Side-chain variants of a minibinder against bacterial acyl carrier protein

A conserved serine, the attachment point for the phosphopantetheine arm of bacterial acyl carrier protein, marks the site addressed here by a 93-residue helical minibinder. All complexes of target and binder are computed models, and the binding outcomes drawn from them are predictions rather than measurements.

Target sequence: MDDTELRSIVIATLKEIAPEIEEAGLRPERPLRQQVDLDSMDWLNFLVGLAGRLAVEIPEADYRKLATVNDLVAYLRDARRRAG

Starting binder: NPAENDTPAERAYRERFYPSFAILMGRTIHLFPPEDQELFRSLHAKIIRLGLSLETLRQIYDAFEEIIKSAAEDRARAERALRRMQAVIEAAQ

Co-folded model of the target and the binder:
């Protein structure tokens, strides 16, 4: 699965929680929570849901590293390689 | 009971809150020594029983995010965040 596919899945998962989001309006290098108003529950559920959707493990200690779309894609690419 | 007059959006928040809390508690409870694990489980039981306001539920989840942010740095910070969650719940009683 390449980065374009991972990015699409990240955006699709985010839209499940915040359906008003337009992908073209998101900057992949900037923190998502500065671009989308997600409270603590929605943010943590987004990360748990994303891990489940991709069948990967994201340890809670790593959550602090996952601020941007770019961070998520890079982490998930690595995590999928470990799973596979 | 604060939940009796929920709007549809408020009801949806509560429906997401309780399963989400249980999952994340299960994933993080091992960070604590046994006596604090018992406290965490008792707080979870109180959250289910008490019918807390959405504002209180948000504050509880903010403390939970603090627990997660502390996990890689310092067990003492995670313990203090659990005590903050306890304080929020007790103030809402």
């Amino acid at each position: 699965m390449d980065d374009t596919e991972l990015r699409s899945i990240v955006i699709a998962t985010l839209k499940e929680i915040a359906p008003e989001i337009e992908e073209a309006g998101l900057r992949p290098e900037r923190p998502l929570r500065q671009q989308v108003d997600l409270d603590s529950m929605d943010w943590l559920n987004f990360l748990v849901g994303l891990a489940g959707r991709l069948a990967v493990e994201i340890p809670e200690a790593d959550y602090r590293k996952l601020a941007t779309v770019n961070d998520l894609v890079a982490y998930l690419r690595d995590a999928r390689r470990r799973a596979g | 009971n604060p939940a009796e007059n929920d709007t549809p959006a408020e009801r949806a928040y509560r429906e997401r809150f309780y399963p989400s809390f249980a999952i994340l508690m299960g994933r993080t409870i091992h960070l604590f020594p046994p006596e604090d694990q018992e406290l965490f489980r008792s707080l979870h039981a109180k959250i289910i029983r008490l019918g807390l306001s959405l504002e209180t539920l948000r504050q509880i989840y903010d403390a939970f995010e603090e627990i997660i942010k502390s996990a890689a740095e310092d067990r003492a910070r995670a313990e203090r965040a659990l005590r903050r969650m306890q304080a929020v719940i007790e103030a809402a009683q």

That serine is target S40, on a largely helical surface that includes hydrophobic M41 and L44 and charged R33, D39, D42 and E60. The binder faces it with helices 1 and 3. Each trial makes one edit to the template, the best design so far, and is compared with it. Residues below belong to the binder unless marked as the target's.

1. K69T replaces a helix 3 lysine that only grazes target R64. The result is a large predicted gain, and the edit enters the template. T69 packs against target Y63 and R64, and both T69 and S70 hydrogen-bond to that arginine, although a few contacts elsewhere lapse. A short, neutral hydroxyl side chain probably suits the arginine better than a long cation does.

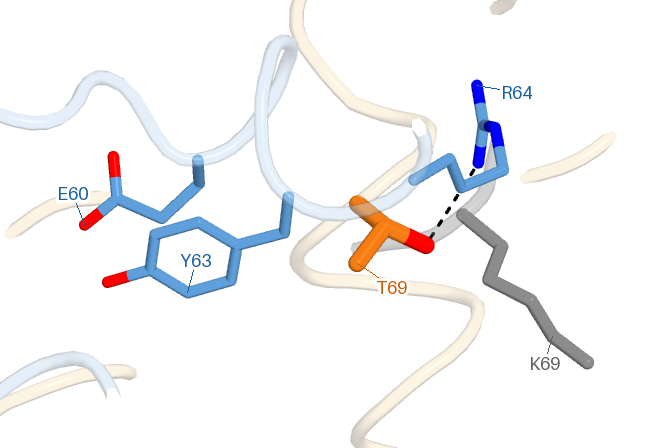
K69T beside target E60, Y63 and R64, with the old side chain gray, the new one orange and target residues blue. In every panel, a dashed line is a polar contact in that particular model; some don't hold up in repeat predictions, and the text doesn't count them.

2. Y13N shortens a helix 1 tyrosine that hydrogen-bonds to target D39 and rests against target D39 and M41. Predicted binding is essentially unchanged, and the template keeps Y13. N13 has no steady partner, but new contacts from R16 and S20 to target N45, and from L24 to target V48, may compensate.

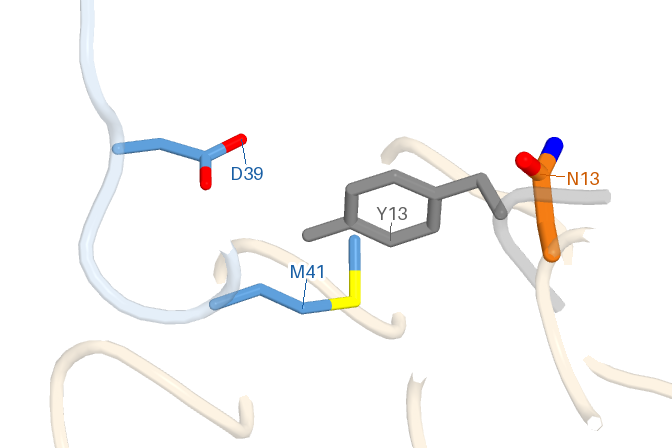
Y13N with target D39 and M41.

3. F17D puts a carboxylate in place of a helix 1 ring that lies against target M41. A large predicted loss follows, and F17 stays. The variant cannot be placed reliably on the target, plausibly because a charge is costly to bury against methionine.

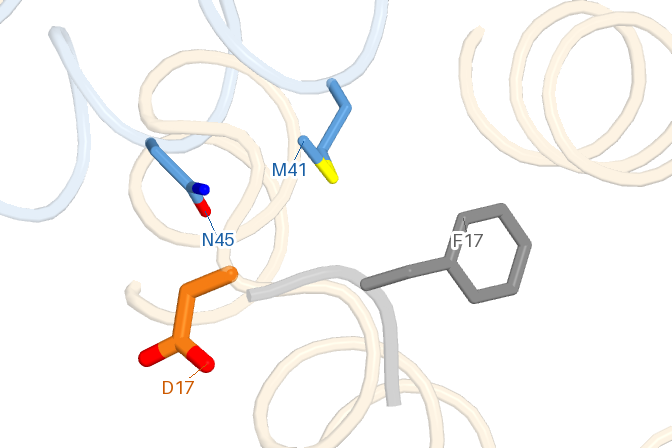
F17D overlaid on the template's pose, with target M41 and N45.

4. T69R exchanges the threonine that contacts target Y63 and hydrogen-bonds to target R64 for arginine. This is a predicted loss, so T69 remains. R69 still touches target R64, but the hydrogen bonds from positions 69 and 70 disappear. As with lysine, a long cation appears poorly matched to the target's arginine.

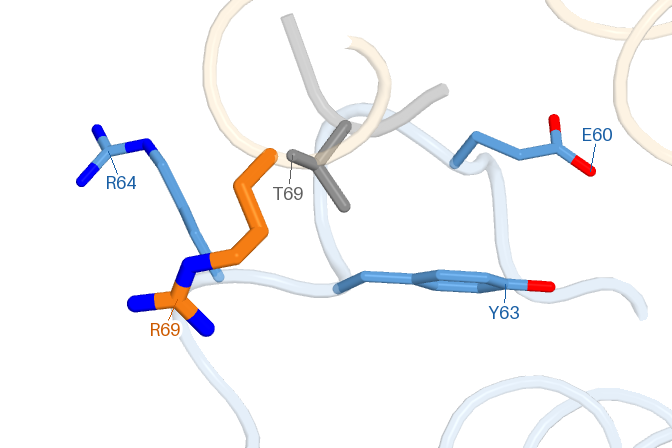
T69R with target E60, Y63 and R64.

5. Y13F removes the hydroxyl from the tyrosine that hydrogen-bonds to target D39 and touches target M41. The edit brings a predicted loss and is set aside. F13 keeps only the methionine contact. The missing hydrogen bond is an incomplete explanation, since N13 also lacks it and carries no penalty.

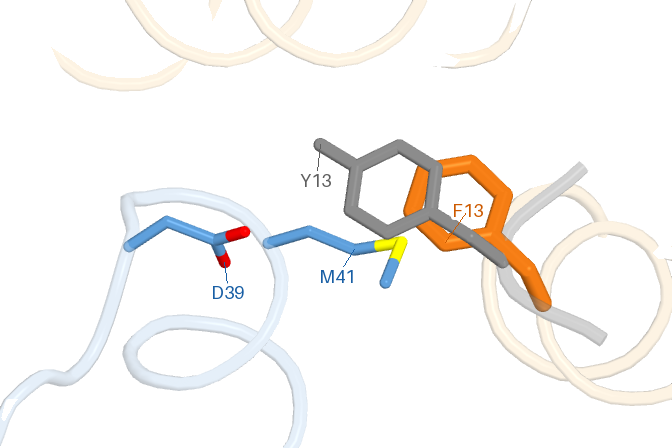
Y13F with target D39 and M41.

6. Y61V places a small branched side chain on helix 3, where tyrosine covers target S40, M41 and L44. The models return a predicted loss, leaving the template as it is. V61 no longer reaches target L44, and R16 leaves target M41. F64 picks up target L44, however, so the contacts give no clear cause.

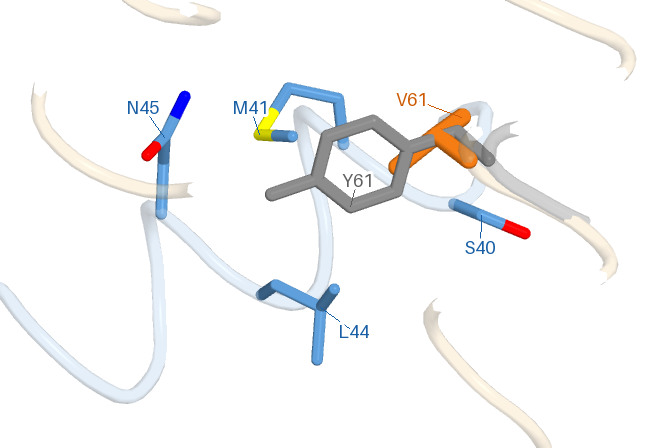
Y61V with target S40, M41, L44 and N45.

7. I68R introduces a positive charge at a helix 3 isoleucine that leans on target E60. The predicted loss is large, and I68 is retained. No dependable bound arrangement emerges. Despite the nearby acid, the space beside target L44 and Y63 probably needs a compact hydrophobic group.

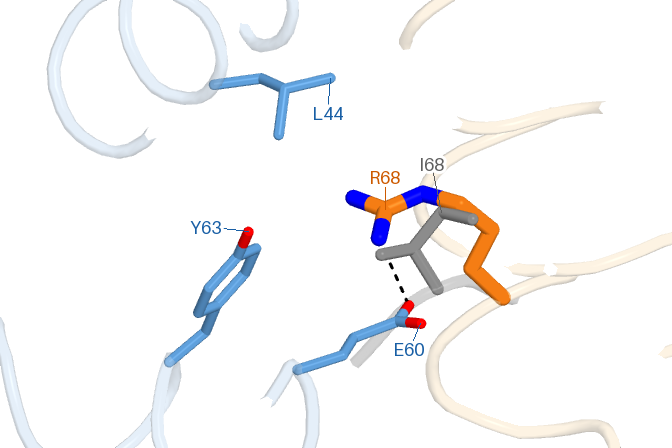
I68R with target L44, E60 and Y63.

8. Y61L substitutes leucine for the tyrosine lying across target S40, M41 and L44. It produces a large predicted loss and is not adopted. Like valine, L61 touches target S40 and M41 but misses target L44. Branched aliphatic groups may fit badly here, though the contacts do not show why leucine fares worse.

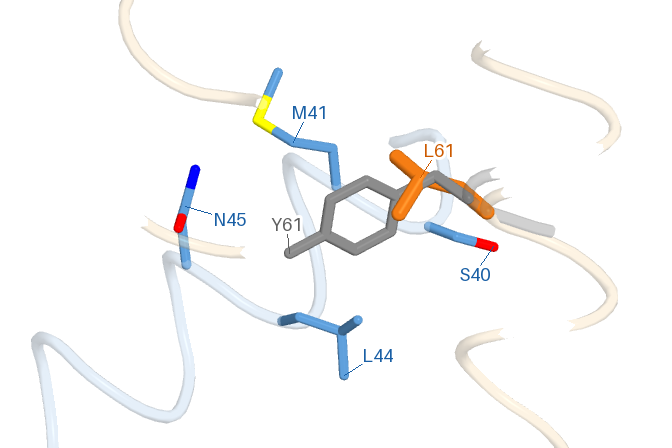
Y61L with target S40, M41, L44 and N45.

9. D62L swaps the helix 3 aspartate that hydrogen-bonds to target S40 for a nonpolar residue of similar shape. A predicted loss results, and D62 stays. L62 only brushes the serine, and added contacts from L24 and R27 do not make up the difference. The likely cost is the missing hydrogen-bond acceptor.

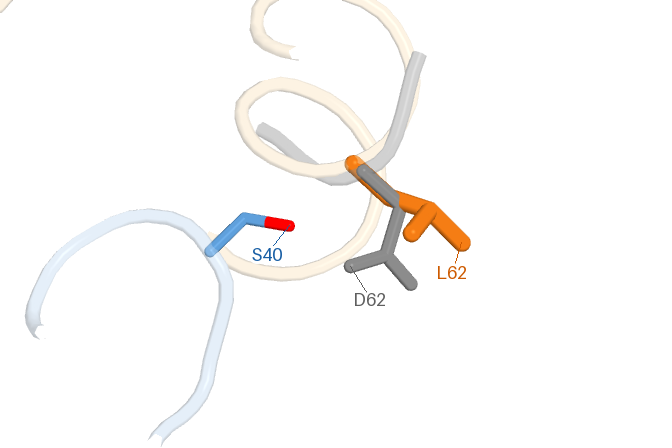
D62L with target S40.

10. Y61G removes the side chain that contacts target S40, M41 and L44. The outcome is a predicted gain, and G61 joins the template. Glycine itself makes little contact, but F64 now meets target M41 and L24 reaches target V48. Y13 and R16 leave the methionine, and Y13 meets target D42. Given the valine and leucine results, clearing this position may let neighboring residues settle against the target in a way that larger groups prevent.

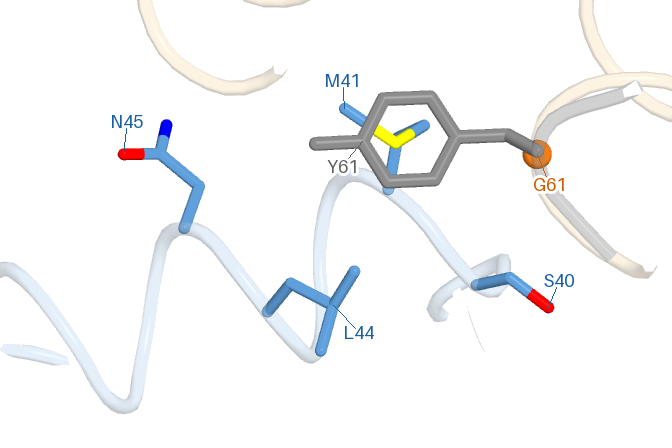
Y61G with target S40, M41, L44 and N45.

11. R77W replaces a helix 4 arginine that sits near the like charge of target R64. The prediction hardly moves, and the template keeps R77. W77 forms no lasting target contact, and the result suggests that repulsion between the two arginines is minor.

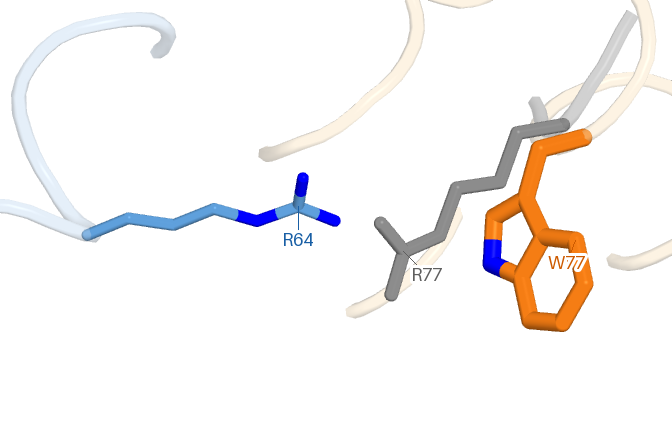
R77W with target R64.

12. Y13R alters the tyrosine that now lies against target D39 and D42 and hydrogen-bonds to the former. Neither gain nor loss is predicted, so Y13 remains. R13 forms a salt bridge with target D42, apparently an even trade for the tyrosine's contacts.

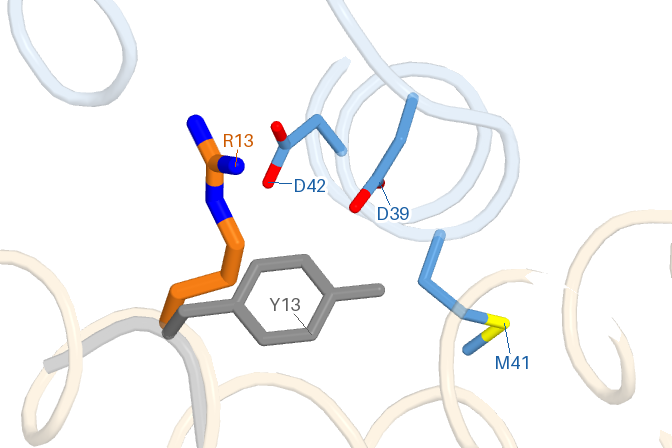
Y13R with target D39, M41 and D42.

13. L24K puts lysine at a helix 1 leucine that touches target L44, V48 and E60. The variant shows a large predicted loss and is dropped. Its position on the target becomes uncertain. Burying an amine beside two hydrophobic residues probably costs more than the neighboring glutamate can repay.

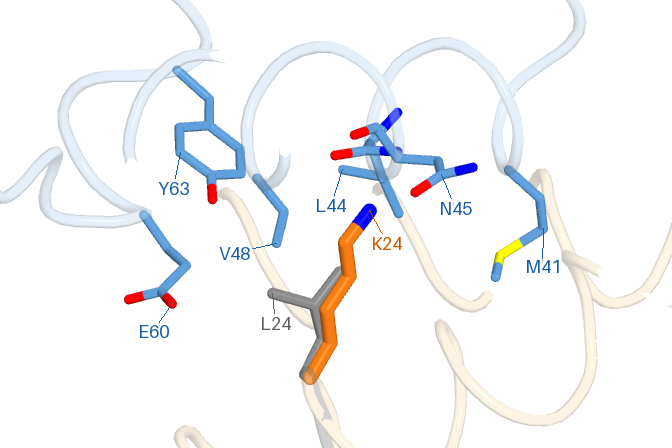
L24K overlaid on the template's pose, with target residues including L44, V48 and E60.

14. E65V replaces a helix 3 glutamate that forms a salt bridge with target R33, hydrogen-bonds to target S40 and packs against target S40 and L44. There is a predicted loss, and E65 is kept. V65 touches target S40, W43 and L44 but makes neither polar interaction. Its small nonpolar surface may be too little to compensate.

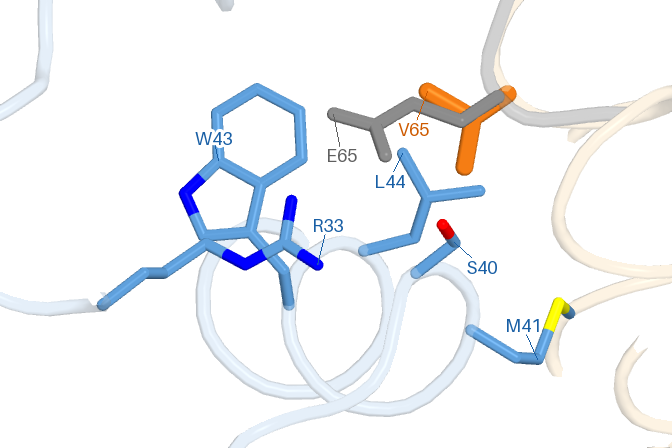
E65V with target R33, S40, M41, W43 and L44.

15. D62N converts the aspartate hydrogen-bonded to target S40 into its neutral amide. Predicted binding holds level, and the template is unchanged. N62 preserves the bond, which, alongside the leucine result, suggests that hydrogen bonding matters more here than charge.

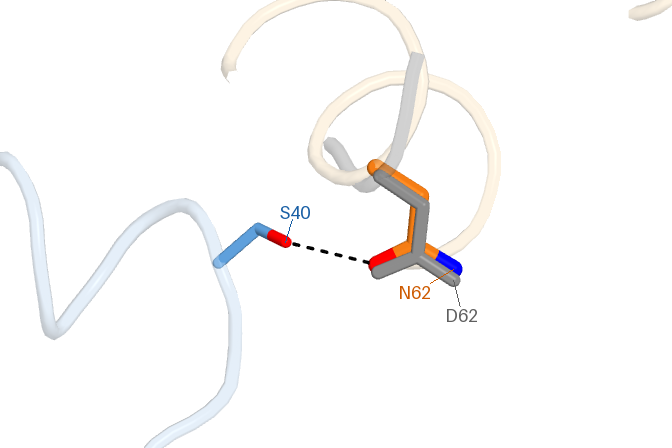
D62N with target S40.

16. S20T adds a methyl group to a helix 1 serine that hydrogen-bonds to target N45. This yields a predicted gain and is carried into the template. T20 keeps the bond while packing against target M41, L44 and N45. Nearby, F21 reaches target M41, and R16 meets target I17 and N45. The methyl likely fills a small hydrophobic gap without sacrificing the hydroxyl's role.

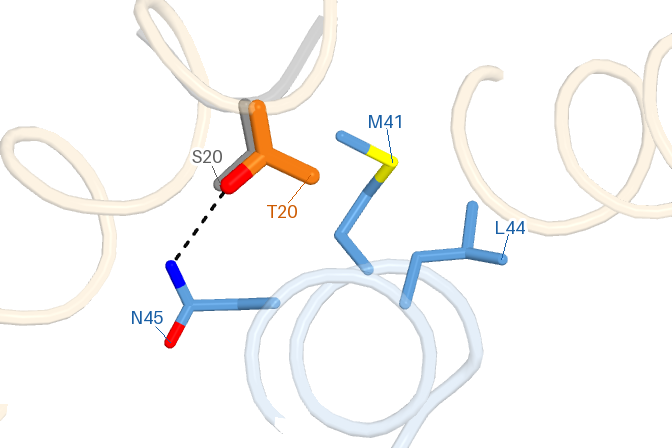
S20T with target M41, L44 and N45.

17. E65F installs an aromatic ring where glutamate pairs with target R33, hydrogen-bonds to target S40 and touches target L44. No clear change is predicted, and E65 stays. F65 rests on target S40 and L44, while E66 gains a salt bridge with target R64. The broader ring and the new ion pair may offset the lost polar bonds where valine does not, although the two trials use different templates.

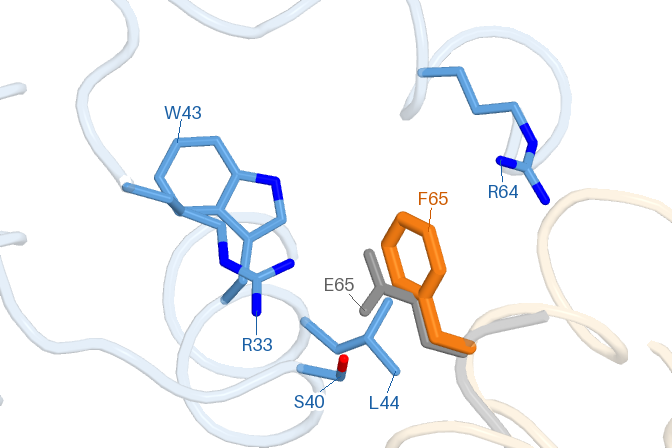
E65F with target R33, S40, W43, L44 and R64.

18. D62N is applied again, now alongside T20, at the aspartate that hydrogen-bonds to target S40. The prediction is again about even, and the template retains D62. N62 holds the same bond, consistent with the charge being dispensable.

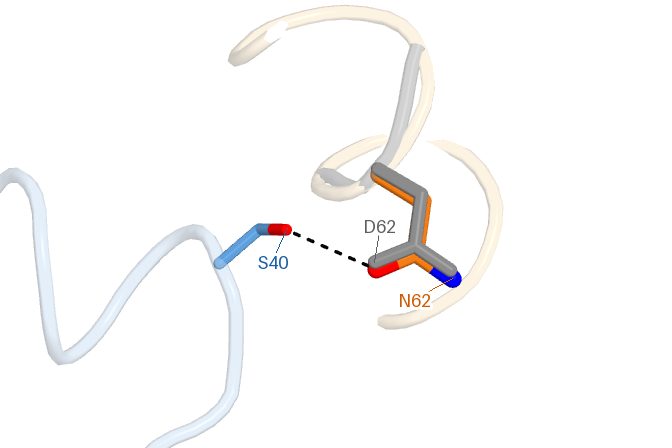
D62N shown beside target S40.

19. F17Y adds a hydroxyl to the ring that sits against target M41. The edit is neutral for predicted binding and is not carried forward. Y17 maintains the contact, and E73 gains a salt bridge with target R64. Together with the aspartate result, this points to the ring as the useful feature.

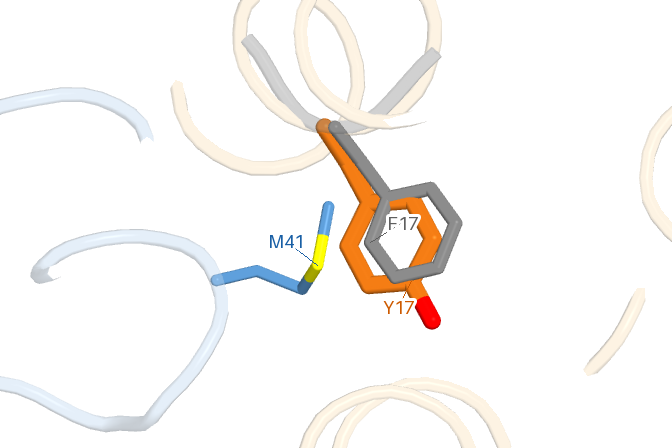
F17Y with target M41.

The best design overall is the template from trial 16, which carries S20T, Y61G and K69T. It shows a large predicted gain over the starting binder, and its interface is modeled with confidence.

Final binder: NPAENDTPAERAYRERFYPTFAILMGRTIHLFPPEDQELFRSLHAKIIRLGLSLETLRQIGDAFEEIITSAAEDRARAERALRRMQAVIEAAQ

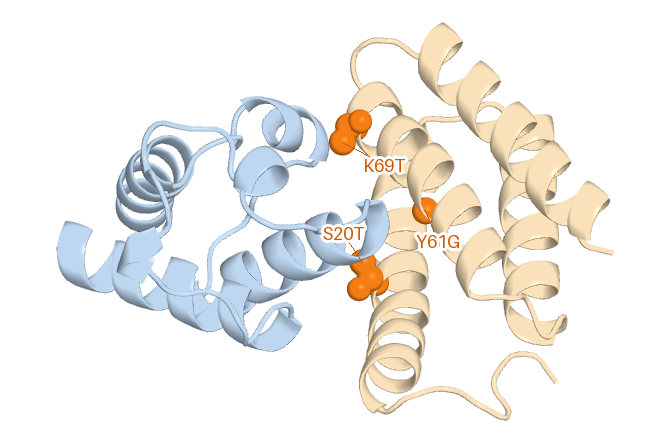
The final complex, with the target pale blue, the binder pale orange and side chains that differ from the start as orange spheres.

The predictions favor a binder that covers target M41, L44 and V48 with nonpolar surface. That means an aromatic ring at position 17, leucine at 24 and threonine at 20, whose hydroxyl also serves target N45. F21, I23 and F64 add packing, though no trial tests them, and I68 extends the cover to target E60 and Y63. Glycine is the best residue tried at 61, ahead of tyrosine, with valine and especially leucine disfavored.

Around this core, the predictions favor threonine at 69 beside target R64 and a hydrogen-bonding aspartate or asparagine at 62 for target S40. Position 65 accepts glutamate, which pairs with target R33, or phenylalanine, but valine less well. Position 13 tolerates tyrosine, asparagine or arginine better than phenylalanine, and 77 appears to matter little. The main things to avoid are long cations at 69 and charges at the hydrophobic positions 17, 24 and 68, even where an opposite charge on the target lies nearby.